Ranked variants of a nanobody against a bacterial GNAT family N-acetyltransferase

Target sequence: MIRIRKAKDSDFNDIWEIFHQVVKRGDTFAFDPKASKEDCSTLWMSPPVHTYVAEIQNKILGTYILRKNQPGLGAHVANAAYMVHPEARGQGIGKAMGSHSIKRARKLGFSAIQFNFVVSTNLVALQLWFKLGFKIVGTVPKAFHHTNLGLVDVYVMHRFV

Starting nanobody, numbered sequentially along the chain: QVQLVETGGGLVQPGGSLRLSCTASGYTFDDYVDNWVRQAPGKGLEWLSGIESKSGYTYYVDSVKGRFTISRDNAKNTLYLQMNSLQPDDTAVYFCARADDDDNFEPGLKYWGQGTQVTVSS

Computed backbone of the complex, before any changes:
Amino acid sequence: MIRIRKAKDSDFNDIWEIFHQVVKRGDTFAFDPKASKEDCSTLWMSPPVHTYVAEIQNKILGTYILRKNQPGLGAHVANAAYMVHPEARGQGIGKAMGSHSIKRARKLGFSAIQFNFVVSTNLVALQLWFKLGFKIVGTVPKAFHHTNLGLVDVYVMHRFV
Amino acid sequence: QVQLVETGGGLVQPGGSLRLSCTASGYTFDDYVDNWVRQAPGKGLEWLSGIESKSGYTYYVDSVKGRFTISRDNAKNTLYLQMNSLQPDDTAVYFCARADDDDNFEPGLKYWGQGTQVTVSS
């Protein structure tokens, strides 16, 4: 059974482990693969970011954040980022967090969720986002340097909540 | 190990139709999504359409919706793309790809075909 809850300060070391494992791969996010623990704290845990964790049997195996996509007049749209521990694939954690985040974004007063940087070759993520009602609304050409494929496009994806 | 082989590409006049096939062989995931992706000359990869192995739900980018139809024959382990109303800017190498349907965000795509050329020209 997957339990999703708001993150506590005491979760940070578990969140860092997931962040570190995911980011060091260099194939999913624009974050520097050498991002430090302090970078993680700033990006993932610092207000006004809303941070959540996903647990199975009291073990944190996933995390996501919601934040304003743009300040000011664009703040009604949320941006989100999601991470699943690489060793915890295939347990439904990603879908559970994605579904939870849509409901959470509405309760926080957002009208939509927008992803600004979905790597076009990440077909696994694309199919999950389509299942959750997201659509591709734009393509940014050659915006990501894939370690094996060279420059690849990224997608902007969006759904109302 | 899954091997994917595309066939059915070729030269076609504007307004014409082609049907691409992608036959999978070997060992694969229990649940997966099959995808069509293309690469036009000088451009990056463009995802076009996907179909879930279990439910049969289909997904399309807006630019091909209504013109292209994705389908599968599970008995033959074969993916199809019916392409109608083809135009010169549909000229590309078309790839099939199979991805594990494990509800994850990380790149987990295991298998790509080698591609088949589609050329739309007068």
């Amino acid at each position: 059974m997957i339990r999703i809850r708001k993150a506590k300060d005491s979760d940070f070391n578990d969140i860092w482990e997931i962040f570190h494992q995911v980011v060091k791969r260099g194939d999913t996010f624009a974050f520097d693969p050498k991002a430090s623990k302090e970078d993680c704290s700033t990006l993932w845990m610092s207000p006004p970011v809303h941070t959540y964790v996903a647990e199975i049997q009291n073990k944190i195996l996933g995390t996501y954040i919601l934040r304003k996509n743009q300040p000011g007049l664009g703040a009604h749209v949320a941006n989100a980022a999601y991470m699943v521990h690489p060793e915890a694939r295939g347990q439904g954690i990603g879908k559970a967090m994605g579904s939870h985040s849509i409901k959470r974004a509405r309760k926080l007063g957002f009208s939509a969720i927008q992803f600004n940087f979905v790597v076009s070759t990440n077909l696994v993520a694309l199919q999950l986002w389509f299942k959750l009602g997201f659509k591709i609304v734009g393509t940014v050409p050659k915006a990501f340097h894939h370690t094996n494929l060279g420059l690849v496009d990224v997608y902007v994806m969006h759904r109302f909540v | 190990q899954v091997q994917l082989v595309e066939t059915g590409g070729g030269l076609v006049q504007p307004g014409g139709s082609l049907r691409l096939s992608c036959t999978a062989s070997g060992y694969t995931f229990d649940d997966y999504v099959d995808n069509w992706v293309r690469q036009a000359p000088g451009k990056g990869l463009e995802w076009l359409s996907g179909i879930e192995s279990k439910s049969g739900y289909t997904y399309y980018v807006d630019s091909v919706k209504g013109r292209f139809t994705i389908s599968r024959d599970n008995a033959k382990n074969t993916l199809y793309l019916q392409m109608n109303s083809l135009q010169p800017d549909d000229t590309a190498v078309y790839f099939c790809a199979r991805a594990d349907d494990d509800d994850n965000f990380e790149p987990g795509l295991k298998y790509w075909g080698q591609g088949t050329q589609v050329t739309v020209s007068s």

All structures and binding outcomes described here are computed predictions, and none is measured.

1. The first step makes D103F in CDR3 of the starting design, the initial baseline. D103 forms a salt bridge with target K131 and main-chain hydrogen bonds with target G94 and K95. By the model's reckoning, the variant is a far weaker binder than the baseline. No reliable complex is predicted, so the loss of the charge pair is only a possible cause.

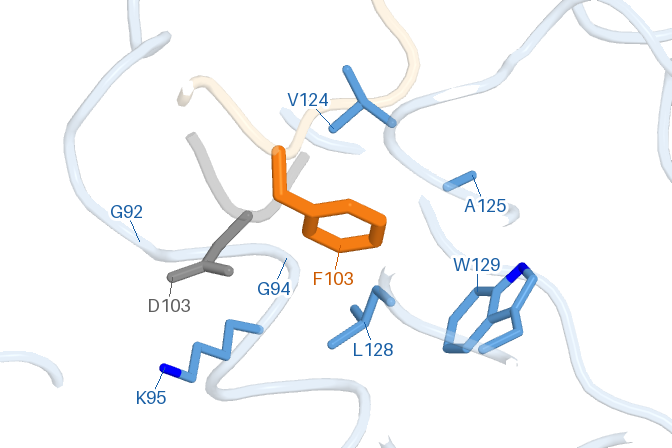
D103F beside target G94, K95 and K131, with the old side chain gray, the new one orange and target residues blue. Throughout, dashed lines are the polar contacts of just the one model drawn; the discussion ignores those that don't recur across predictions.

2. E52Q alters a CDR2 glutamate that only grazes target K131. The predicted consequence is greatly weakened binding. The variant cannot be placed with confidence. So slight a contact does not explain the drop, although longer-range attraction to the lysine may matter.

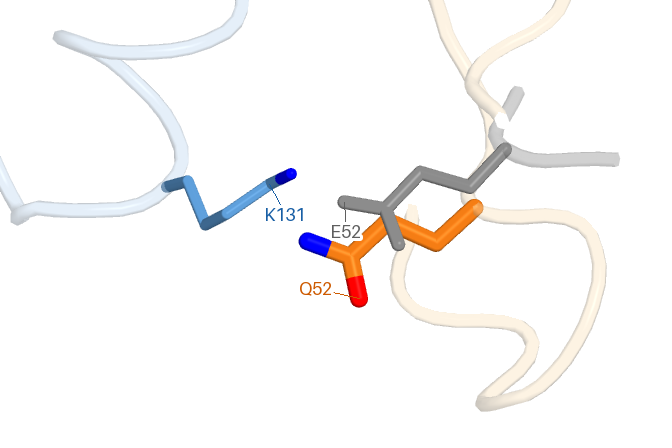
E52Q with target K131.

3. Y59S shortens a CDR2 side chain that rests against target F130. Relative to the baseline, the mutation is predicted to make the nanobody a much poorer binder. Its binding mode is uncertain, but this baseline plausibly depends on the aromatic contact.

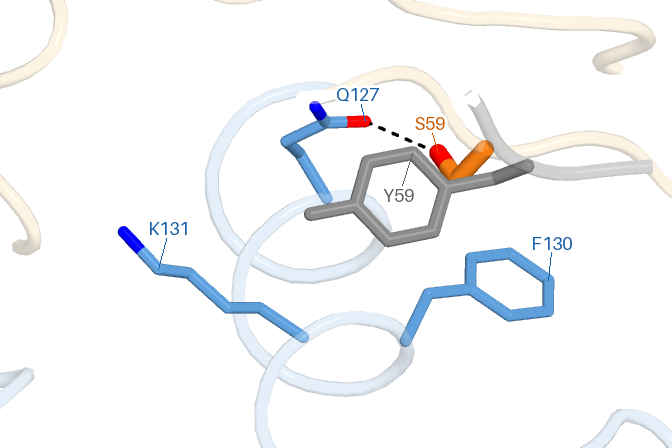
Y59S with target Q127, F130 and K131.

4. D101W replaces a CDR3 aspartate that is salt-bridged to target K131. In the model, this lowers affinity sharply. No dependable structure emerges, and either the lost charge or the added bulk could be responsible.

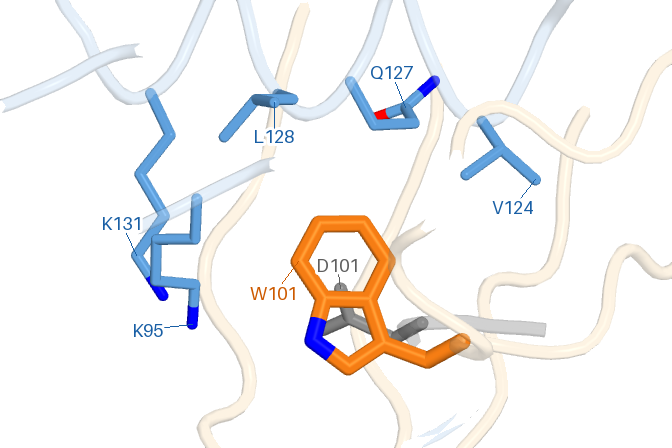
D101W with target K95, L128 and K131.

5. D103F is paired with P107E in CDR3. D103 engages target G94, K95 and K131, while P107 lies against target D27, T28 and N122. Per the model, the pair severely impairs recognition of the target. The complex is unresolved, as with D103F alone, so little can be inferred about P107E.

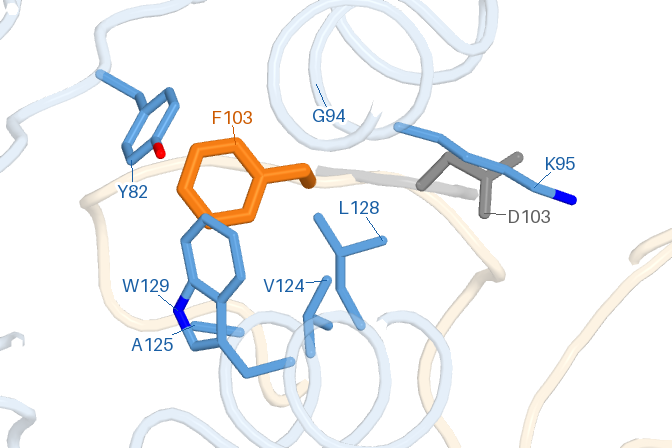
D103F with target G94, K95, L128 and W129.

6. D100Y and F105L are made together in CDR3. The D100 backbone hydrogen-bonds to target Q127, and F105 sits among target Y82, G94, L128 and W129. The modelled variant looks like a worse binder than the baseline, which remains the starting design. No trustworthy placement is found. Leucine may underfill the largely aromatic pocket, but the two mutations are not separated.

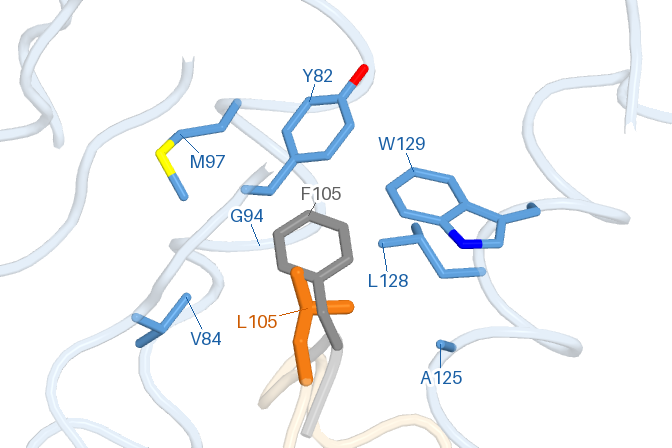
F105L with target Y82, L128 and W129.

7. K110Q changes a CDR3 lysine that has no persistent contact with the target. By the model's reckoning, the variant is a far stronger binder, and it becomes the baseline. Q110 hydrogen-bonds to the backbone of target T121 and L123 and rests against that leucine. A neutral amide, able to both donate and accept hydrogen bonds, appears to suit the main chain where this target loop enters a helix.

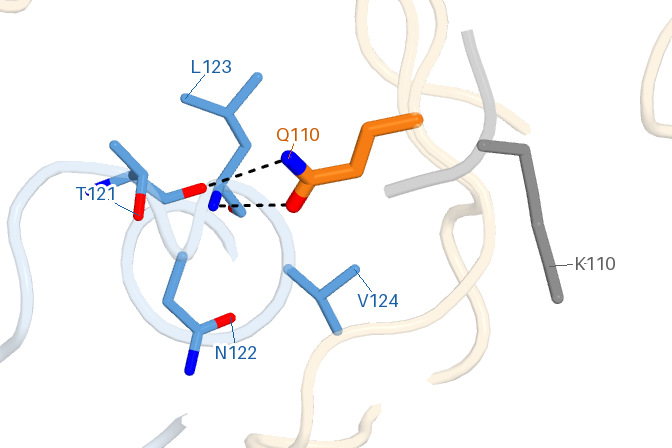
K110Q with target T121, N122 and L123.

8. Y59S and D103F are combined on the Q110 baseline. Y59 contacts target F130, and D103 engages target G94, K95 and K131. The computed consequence is strengthened binding, and both mutations are carried forward. S59 only brushes the target, whereas F103 settles on a hydrophobic patch of target V124, A125, L128 and W129. Target K131 loses its salt bridges to binder D101 and D103 but gains one to E52, and the binder's Y57 backbone bonds to target Q127. Each mutation alone is strongly disfavored in the starting design, so Q110, the pairing itself, or both may permit this rearranged interface.

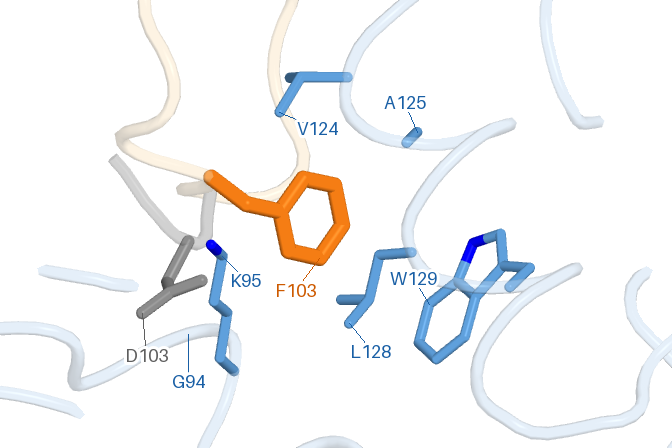
D103F with target V124, A125, L128 and W129, the old binder laid onto the new pose.

9. E52Q is applied where E52 now contacts target Q127 and forms a salt bridge with target K131. Relative to the baseline, the nanobody is predicted to be a much poorer binder. Q52 retains both neighbors but offers the lysine only a hydrogen bond, and a salt bridge between binder D101 and target K95 also disappears. Because glutamine nearly matches glutamate in shape, the negative charge is probably what counts.

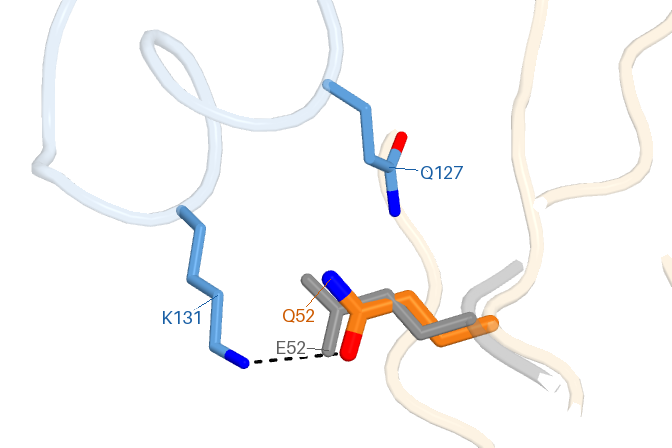
E52Q with target Q127 and K131.

10. Q110L replaces the glutamine bonded to the backbone of target T121 and L123. The mutation lowers predicted affinity steeply. L110 still touches target L123 but cannot make the side-chain hydrogen bonds, and binder F103 loses contact with target A125 and W129. Hydrophobic contact alone seems a poor substitute for the amide.

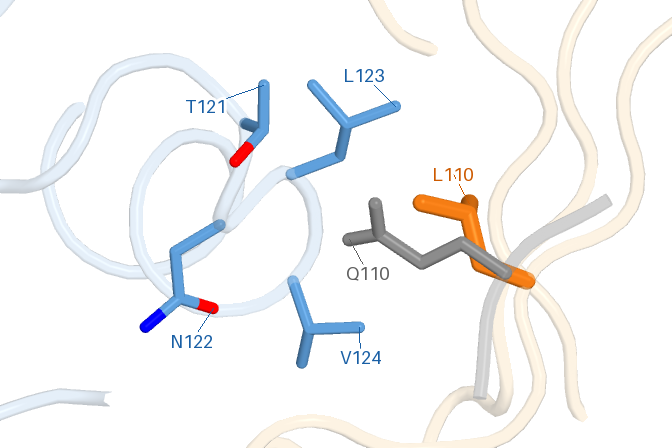
Q110L with target T121, N122 and L123.

11. F103W enlarges the ring that lies on target V124, A125, L128 and W129. Per the model, this impairs recognition of the target. W103 keeps only L128 of that patch, turning toward target G92, K95 and K131 and forming a main-chain hydrogen bond with target G94. The indole is probably too large to sit where the phenyl ring does.

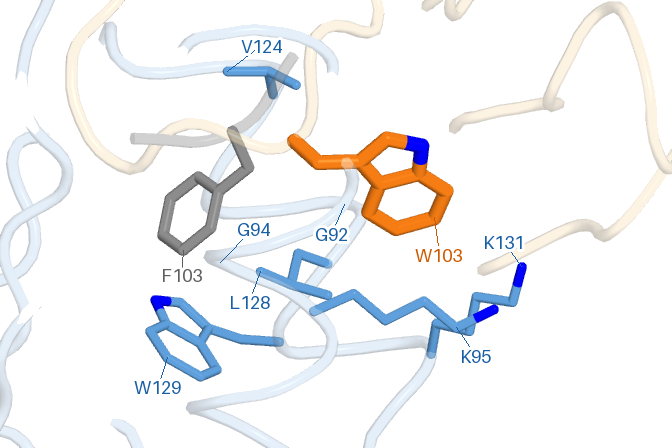
F103W with target G92, K95, L128 and K131.

12. P107E is made alone, at a proline that now only skims target D27 and N122. In the prediction, the variant looks like a better binder, and it becomes the baseline. E107 hydrogen-bonds to target T121 and H146 and lies against target N122. Binder F105 also gains a contact with target M97 and a backbone hydrogen bond to target N122. Glutamate likely reaches polar partners unavailable to proline.

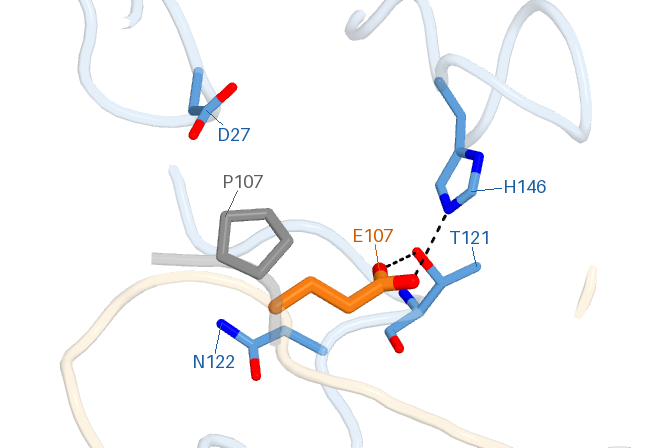
P107E with target D27, T121, N122 and H146.

13. N35V in CDR1 accompanies I51L in CDR2. N35 contacts target L123, and I51 has only marginal contact with target Q127. By the model's reckoning, the variant is about as good a binder as the baseline, which is retained. Both new residues keep the same contacts, while target Q127 exchanges a hydrogen bond with binder Y57 for one with S59. These positions appear tolerant, although opposing effects could cancel.

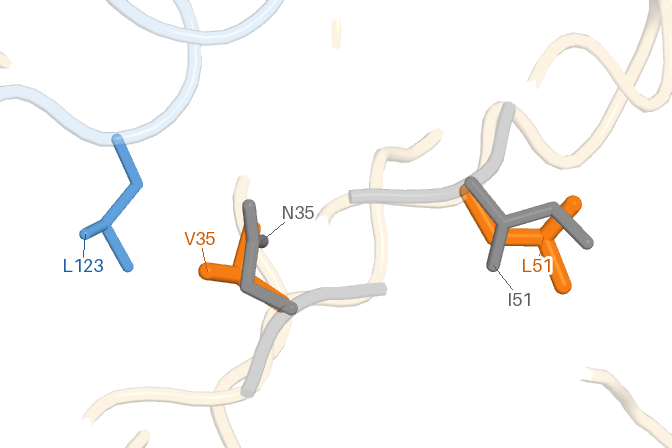
N35V and I51L with target L123.

14. F103D and Q110K restore two starting residues. F103 covers the hydrophobic patch along with target G94 and K95, and Q110 bonds to the backbone of target T121 and L123. The predicted consequence is greatly weakened binding. D103 hydrogen-bonds to the target backbone from G92 to K95 but leaves the patch uncovered. K110 touches target T121 and L123 without the hydrogen bonds. Both losses may contribute, in unknown proportions.

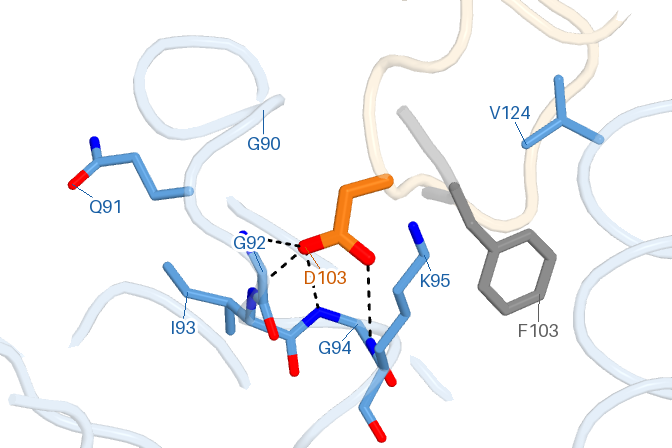
F103D with target G92, I93, G94 and K95.

15. D101Q and E106W remove two CDR3 charges. D101 pairs with target K95, while E106 pairs with target R25 but lies near the like-charged target D27. Relative to the baseline, the mutations make the nanobody a poorer binder in the model. Q101 only grazes target V124, and W106 leans on target R25, V84 and P86. The new packing and relief of repulsion apparently do not repay the lost salt bridges, though neither mutation is isolated.

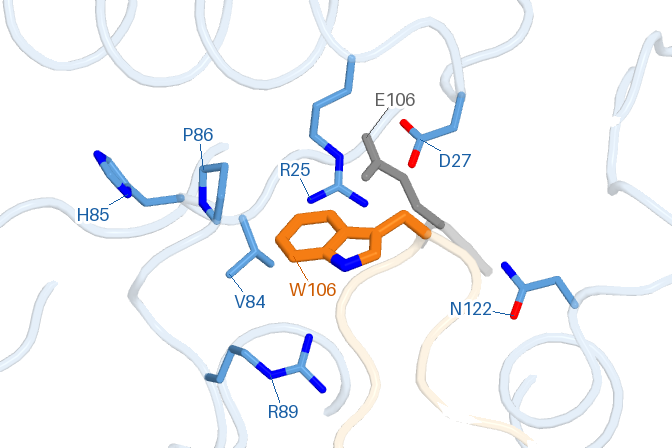
E106W with target R25, D27, V84 and P86.

The best design overall is that of step 12. It carries Y59S, D103F, P107E and K110Q, has a confidently modelled interface, and is predicted to bind far better than the start.

Final sequence: QVQLVETGGGLVQPGGSLRLSCTASGYTFDDYVDNWVRQAPGKGLEWLSGIESKSGYTSYVDSVKGRFTISRDNAKNTLYLQMNSLQPDDTAVYFCARADDDFNFEEGLQYWGQGTQVTVSS

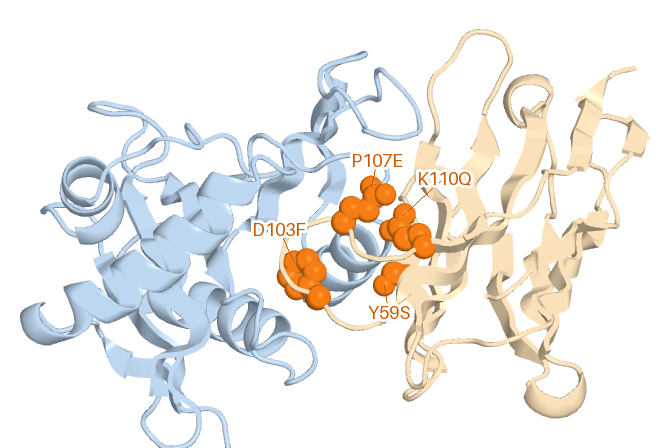
The final complex, with the target pale blue, the binder pale orange and side chains that differ from the start as orange spheres.

The predictions favor an interface carried mainly by CDR3. The clearest preferences are glutamine at binder position 110, bonding to the backbone of target T121 and L123, and glutamate at 107, reaching target T121 and H146. In CDR2, they favor a negative charge at 52, opposite target K131. Phenylalanine at 103 suits the target's hydrophobic patch around L128 and W129, but is favored only in designs that also carry Q110 and S59.

The predictions also support keeping binder F105 against target Y82 and W129, and the acidic D101 and E106 against target K95 and R25, although this evidence rests on paired mutations. Framework W47 and W112 add hydrophobic contacts that no step varies. The changes to avoid, according to the model, are neutralizing position 52, placing lysine or leucine at 110, and enlarging 103 to tryptophan.